Researcher: A glycine, with no side chain to cover the backbone, sits among leucines in the helical site on our target, a PH domain-containing protein from Cellulophaga. The binder is a nanobody, and numbering runs sequentially along each chain.

Target: MRTFNLTESDTTILLKKDKAEIENWIENLEFINTELEYFTEIETKILKDNSINQLIQTLKRGNTLKLGILYRCESNMSKIRECDSMQCDTYYLNNHEKNRTSYLEHMKLCYQLKTKIYDNLLKFKVT

Starting nanobody: QVQLVESGGGLVQPGRSLRLSCAASGYPLSKSLMAWYRQAPGKQRELVASIYSEDFTDYADSVKGRFTISRDNGKNTVYLQMNSLKPEDTAVYYCNVAFRDYWGQGTQVTVSS

Predicted structure:
Amino acid sequence: MRTFNLTESDTTILLKKDKAEIENWIENLEFINTELEYFTEIETKILKDNSINQLIQTLKRGNTLKLGILYRCESNMSKIRECDSMQCDTYYLNNHEKNRTSYLEHMKLCYQLKTKIYDNLLKFKVT
Amino acid sequence: QVQLVESGGGLVQPGRSLRLSCAASGYPLSKSLMAWYRQAPGKQRELVASIYSEDFTDYADSVKGRFTISRDNGKNTVYLQMNSLKPEDTAVYYCNVAFRDYWGQGTQVTVSS
């Protein structure tokens, strides 16, 4: 349970919220790994479209890279308490904002791939 | 209206280099997955390279280590640096906004002695 008390500093509250965000992003990207494997099967068995297969592989590689970055960020969150300056706190908070932007952009690409796959399935004739 | 204009193709000898450019108007490249495709006579169009960011690039196995995709968001332009060109690289090269059906007219690359 991720709760805060009224006496915690603003920095401590922000770092707890950032940790909770990273945990959620990791969970979502782990599910996307599974979804991309399903898309690979759909392409291989139904769509048989090499350009779609190549886009799926591009996003699989990107998803793996993003997960690796986030796992390292999650591991480093336990070390933030060793951070004893305003500059150190600012570094972690700014890095998290960069990670949020990168995560959201990746999620948008995954949504666009999913939409493209659905559009191609809807055009697919089953006769 | 979205327009993509490829340039930089030509006739070159094997082992030489070319740099292709794709200038976009009416659509920001900074938030798009951009791709280079090529189509040789009698073959299906194939993905050559794609870029979303400096950390999000991908290449076909046949061009890895020889081709580099990059972009300049200030010029709204994507580049394909093609080194160590082979006759098998002969094709019309197209740029594309991935997941959208925005295509350029293509630029011919011919690699022959």
């Amino acid at each position: 349970m991720r709760t805060f008390n009224l006496t915690e500093s603003d920095t401590t509250i922000l770092l707890k919220k950032d940790k909770a965000e990273i945990e959620n992003w990791i969970e979502n990207l782990e599910f996307i790994n599974t979804e991309l494997e399903y898309f690979t099967e759909i392409e291989t068995k139904i769509l048989k479209d090499n350009s779609i297969n190549q886009l799926i592989q591009t996003l699989k590689r990107g998803n793996t890279l993003k997960l690796g970055i986030l796992y390292r960020c999650e591991s480093n969150m336990s070390k933030i308490r060793e951070c004893d300056s305003m500059q150190c706190d600012t570094y972690y908070l700014n890095n998290h904002e960069k990670n949020r932007t990168s995560y959201l952009e990746h999620m948008k690409l995954c949504y666009q791939l999913k939409t493209k796959i659905y559009d191609n399935l809807l055009k697919f004739k089953v006769t | 209206q979205v327009q993509l204009v490829e340039s930089g193709g030509g006739l070159v000898q094997p082992g030489r280099s070319l740099r292709l450019s794709c200038a976009a108007s009416g659509y920001p490249l900074s938030k798009s997955l951009m791709a280079w495709y090529r189509q040789a006579p009698g073959k299906q169009r194939e993905l050559v390279a794609s870029i979303y960011s400096e950390d999000f690039t991908d290449y076909a196995d046949s061009v890895k280590g020889r081709f580099t995709i990059s972009r300049d968001n200030g010029k709204n332009t994507v580049y394909l640096q093609m080194n160590s060109l082979k006759p098998e690289d002969t094709a019309v090269y197209y740029c594309n906004v991935a997941f959208r059906d925005y295509w350029g007219q293509g630029t011919q690359v011919t690699v022959s002695s």

Modeller: Every structure and binding outcome here is computed rather than measured. That glycine is the target's G62. Binder F56 initially covers it, along with T58, L59 and L109. Binder Y52 meets E105 and L109, F99 lies against L55, Q112, L113 and K116, and D58 forms a salt bridge with R61.

Researcher: As a first step, does S50T tighten or loosen the modelled complex?

Modeller: Neither; it is about unchanged. Serine and threonine both just graze target T58, so the added methyl seems to offer little. The pose shifts, bringing binder K31 against target E105 while other contacts lapse, including binder L47's backbone hydrogen bond to Q54. The starting design remains the baseline.

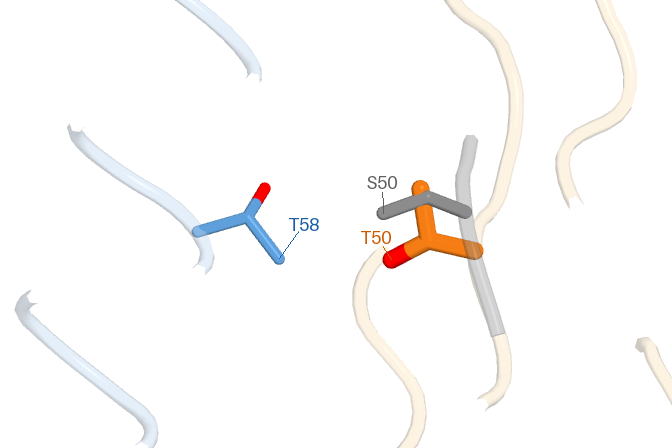
S50T beside target T58, with the old side chain gray, the new one orange and target residues blue. In every panel, a dashed line is a polar contact in that particular model; the text goes by what most predictions agree on, which may be fewer bonds.

Researcher: How does predicted binding shift, if at all, with Y52V+F99N?

Modeller: Sharply downward, with no reliable pose. Both aromatic rings lay against target leucines, and losing that nonpolar cover is a plausible cause, though I can't divide the blame.

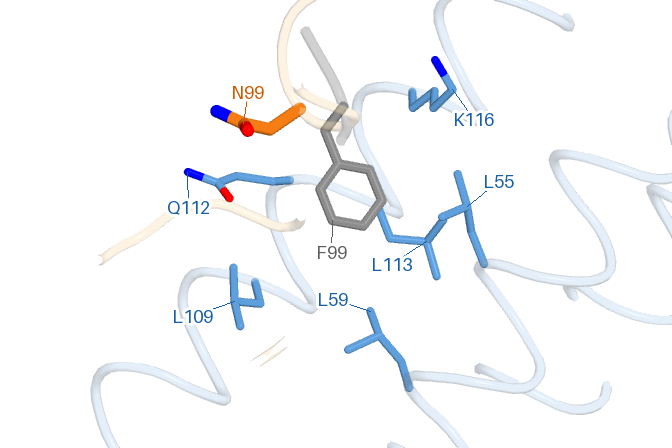
F99N with target L55, L109, Q112 and L113.

Researcher: Is Y52E+D58Y harmful or helpful in the model?

Modeller: Very harmful; the binder has no dependable placement. Glutamate puts a negative charge where tyrosine met the target's acidic E105 and nonpolar L109, and D58Y removes the salt bridge partner of R61. Either could matter.

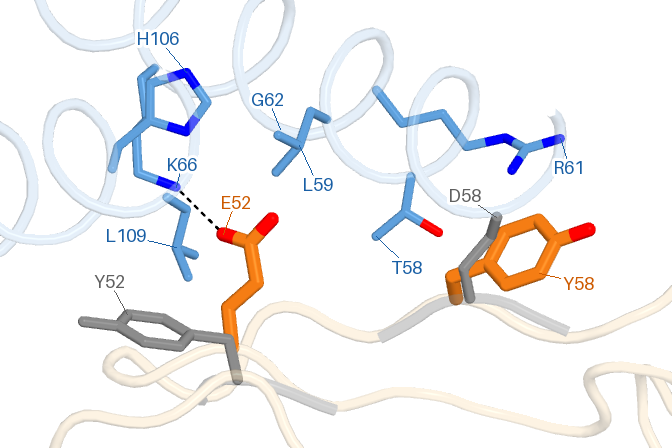
Y52E+D58Y with target T58, R61, H106 and L109.

Researcher: Is Y52L+F99I expected to outperform the baseline?

Modeller: No, it falls far short, again without a credible pose. Both replacements are hydrophobic, which suggests that at least one of these positions needs a ring's shape or reach.

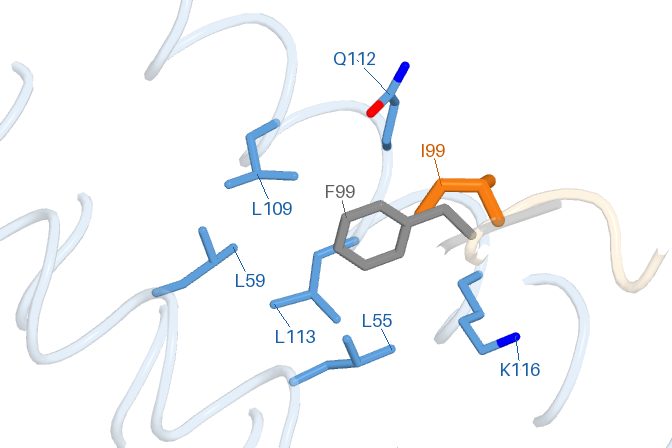
F99I with target L55, L109, Q112 and L113.

Researcher: If K31G+D58G were the only difference, would predicted binding stay the same?

Modeller: No, it would increase, and this becomes the baseline. Binder K31 only brushed target K108, while D58 had the R61 salt bridge and a hydrogen bond to T58. The glycines make only faint contact, but the pose shifts: binder L33 and L47 reach target L55, and L47 also meets S51, losing its hydrogen bond to Q54. Removing side chains may allow better nonpolar packing, though neither mutation can be credited alone.

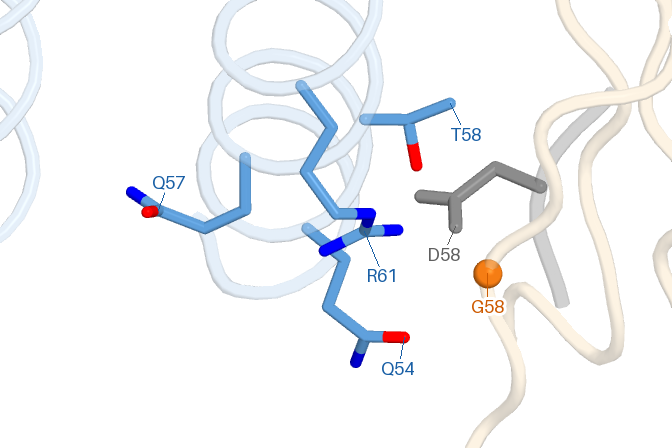
D58G with target Q54, T58 and R61.

Researcher: Does Y59W+F99I tighten or loosen the modelled complex?

Modeller: It loosens it greatly. Binder Y59 skimmed target Q54, and tryptophan finds no lasting contact. I99 keeps L55, Q112 and L113 and adds L109, and binder D101 pairs with target K116, although L47 leaves L55. These contacts don't explain so large a drop.

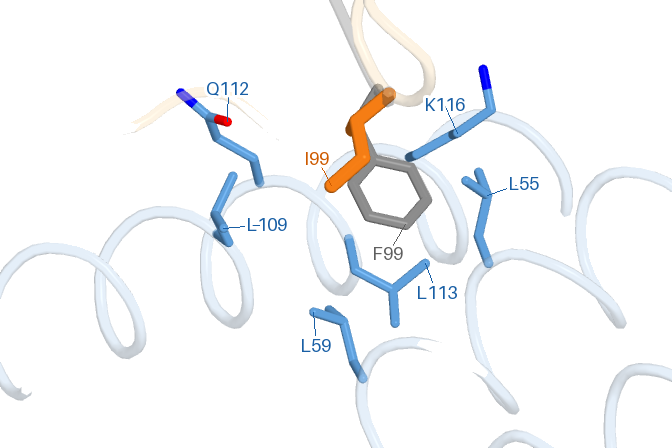
F99I with target L55, L109, Q112 and L113.

Researcher: Which way does predicted binding move with F56E+F99R?

Modeller: Far downward, and no trustworthy pose emerges. F56 now only skirts target T58, R61 and G62, while F99 rests against L55 and L113. Burying a charge among those leucines would probably be costly, but the glutamate may contribute too.

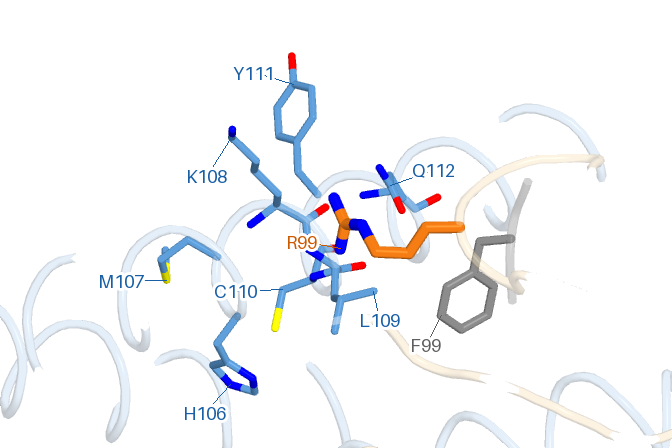
F99R laid onto the earlier design's pose, with target K108, L109 and Q112.

Researcher: Does G31N+L33I help or harm the modelled complex?

Modeller: It harms it severely, leaving the placement uncertain. G31 lay near target E105 and L109, and L33 nestled against L55 and L109. Asparagine might crowd the approach, or isoleucine's branch near the backbone might spoil the leucine packing.

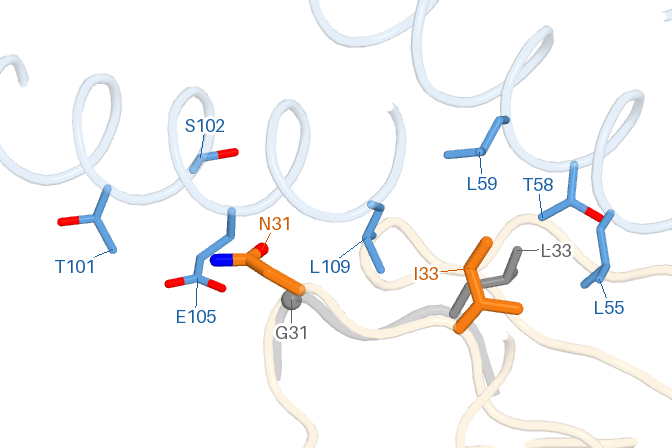
G31N+L33I with target L55, E105 and L109.

Researcher: Would S30K+A35H beat the baseline in the predictions?

Modeller: No, it does far worse, with no convincing pose. S30 only grazed target E105 and A35 had no steady contact, so lost contacts explain little. Histidine may be too bulky for the nanobody's own structure there, but that is conjecture.

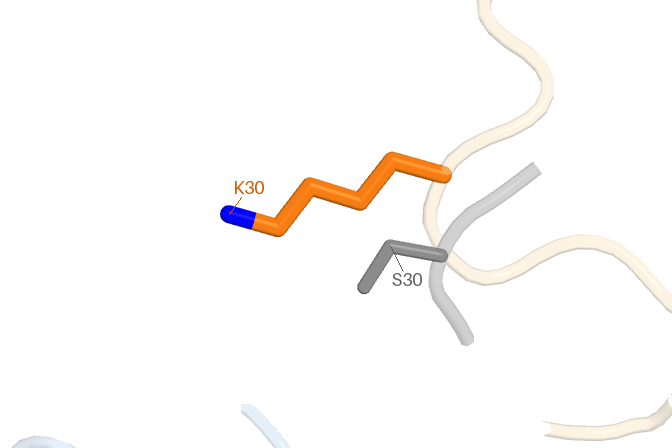
S30K, with no target residue close enough to be drawn.

Researcher: With S30E+F56Y, would predicted binding hold level?

Modeller: No, it would decrease. Y56 reaches target L65, but E30 loses serine's light touch on E105, perhaps through repulsion between acids. Binder L33 also leaves L55, and Y52 leaves L59 and K66, which it touches in the baseline. The new contact apparently doesn't compensate.

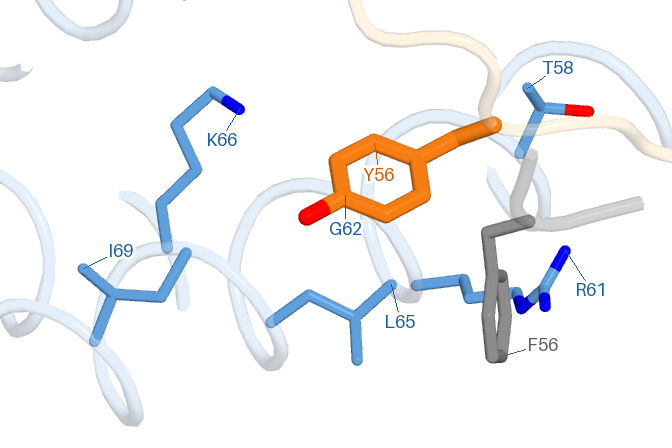
F56Y with target R61, G62 and L65.

Researcher: Is the modelled complex tighter or looser with F56M?

Modeller: Tighter, so we carry it forward. Phenylalanine made only glancing contact, whereas methionine settles against target R61, G62 and L65. A flexible nonpolar chain probably fits the shallow surface over the glycine better than a rigid ring does.

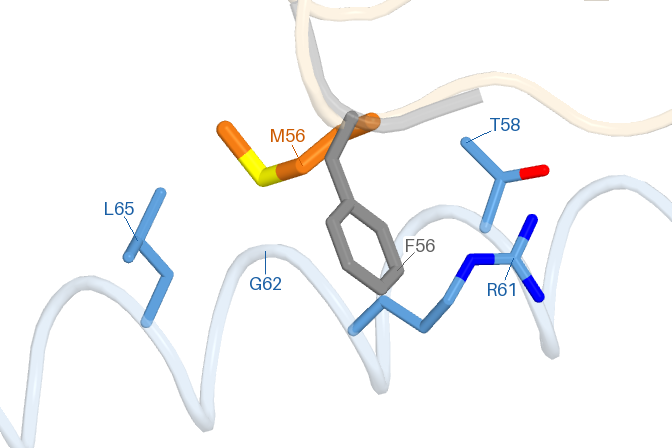
F56M with target T58, R61, G62 and L65.

Researcher: What shift in binding is predicted for Y52V alone?

Modeller: A downward one. In this baseline Y52 spans target L59, G62, K66, H106 and L109, and hydrogen-bonds to H106. Valine keeps only L109. Binder F99 gains L59, but T57 loses its backbone hydrogen bond to R61 and A98 leaves L55. Tyrosine's reach and hydroxyl both appear useful.

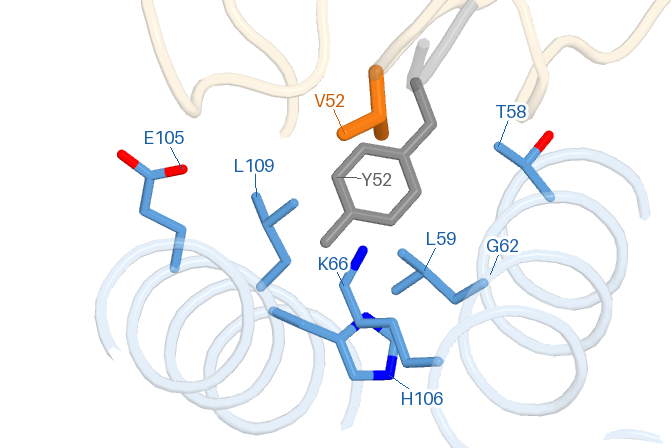
Y52V with target L59, G62, K66, H106 and L109.

Researcher: Is G31S+Y52S predicted to be harmful or helpful?

Modeller: Harmful. S31 makes firmer contact with target E105, and binder E54 gains a salt bridge to K66 and a hydrogen bond to S102. But S52 merely brushes T58, M56 leaves G62 and A98 leaves L55. The polar gains don't seem to replace the tyrosine's packing.

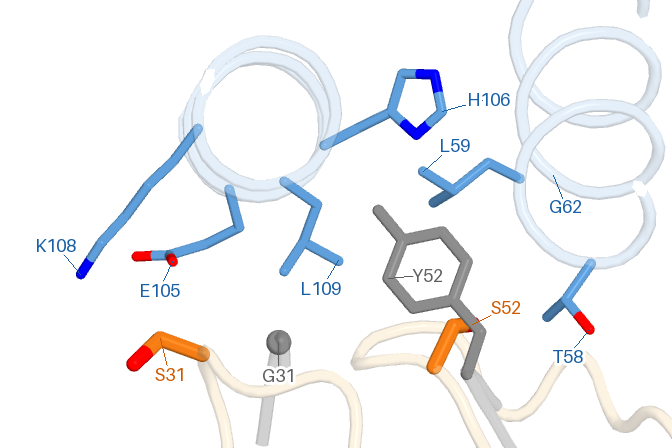
G31S+Y52S with target T58, E105, H106 and L109.

Researcher: Does M56V+T57I outperform the baseline in the model?

Modeller: It does, and it becomes the new baseline. V56 retains target R61, G62 and L65 and adds T58, so a compact nonpolar group seems to suit this spot. I57 keeps threonine's backbone hydrogen bond to R61. The gain comes despite binder F99 losing a contact with K116, and it belongs to the pair.

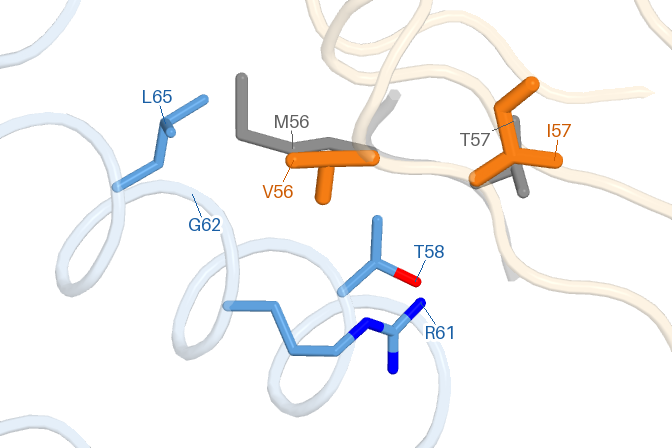
M56V+T57I with target T58, R61, G62 and L65.

Researcher: Would I57T+R100K leave predicted binding the same?

Modeller: Yes, roughly, so the baseline stands. The hydrogen bond to target R61 survives, as expected for one made by the backbone, and lysine rests against Q112 as arginine did. Binder V56 loses T58 without an evident net cost.

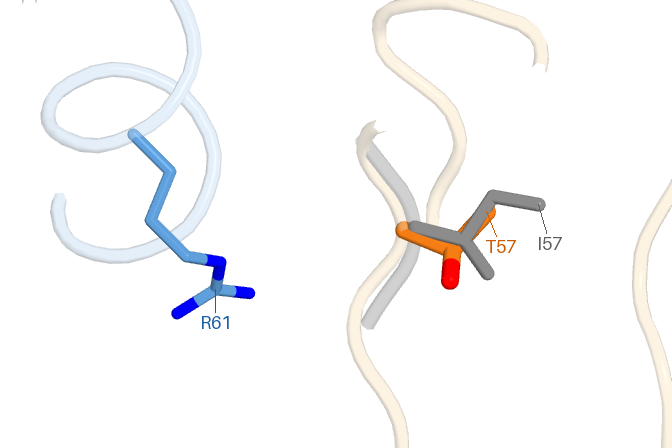
I57T beside target R61.

Researcher: Does D55T tighten or loosen the modelled complex?

Modeller: Neither appreciably, and we keep D55. Aspartate had no steady target contact, and threonine only skims L65, while binder F99 picks up I52. Position 55 appears peripheral.

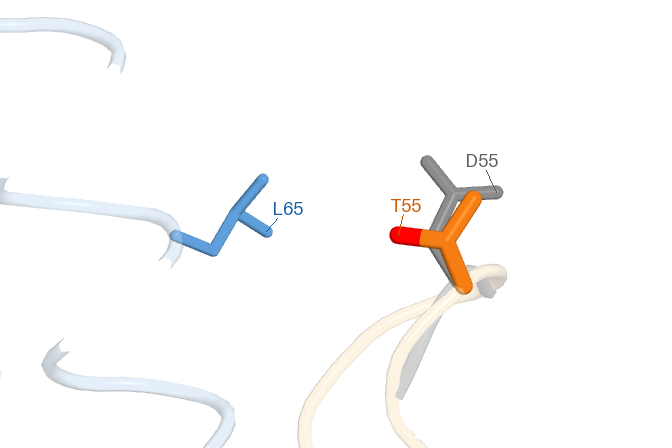
D55T beside target L65.

Researcher: Which design is best overall?

Modeller: The one carrying K31G+F56V+T57I+D58G. It is predicted to bind far better than the start, with a confidently modelled interface.

Final nanobody: QVQLVESGGGLVQPGRSLRLSCAASGYPLSGSLMAWYRQAPGKQRELVASIYSEDVIGYADSVKGRFTISRDNGKNTVYLQMNSLKPEDTAVYYCNVAFRDYWGQGTQVTVSS

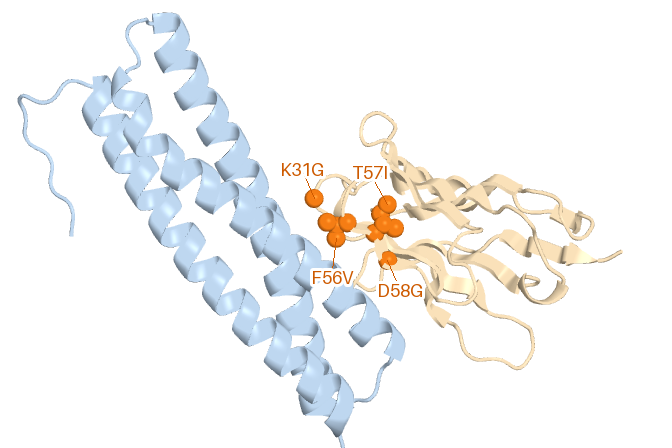
The final complex, with the target pale blue, the binder pale orange and side chains that differ from the start as orange spheres.

Researcher: So what does this target want from a binder?

Modeller: The predictions favor nonpolar cover for its leucines, edged with hydrogen bonds. Binder L33, L47, A98 and F99 gather around target L55, with F99 extending to L109 and L113. Position 52 favors tyrosine, which reaches across L59 and L109 and bonds to H106. Position 56 favors valine or methionine over G62. The backbones of binder 47 and 57 bond to target S51 and R61, and binder S50 bonds to T58. Glycines at 31 and 58 are favored together, even at the price of a salt bridge.

The predictions argue against shrinking Y52. Replacing F99, altering L33, or adding charge at 30, 52 or 56 also looks risky, although those mutations only appear alongside others.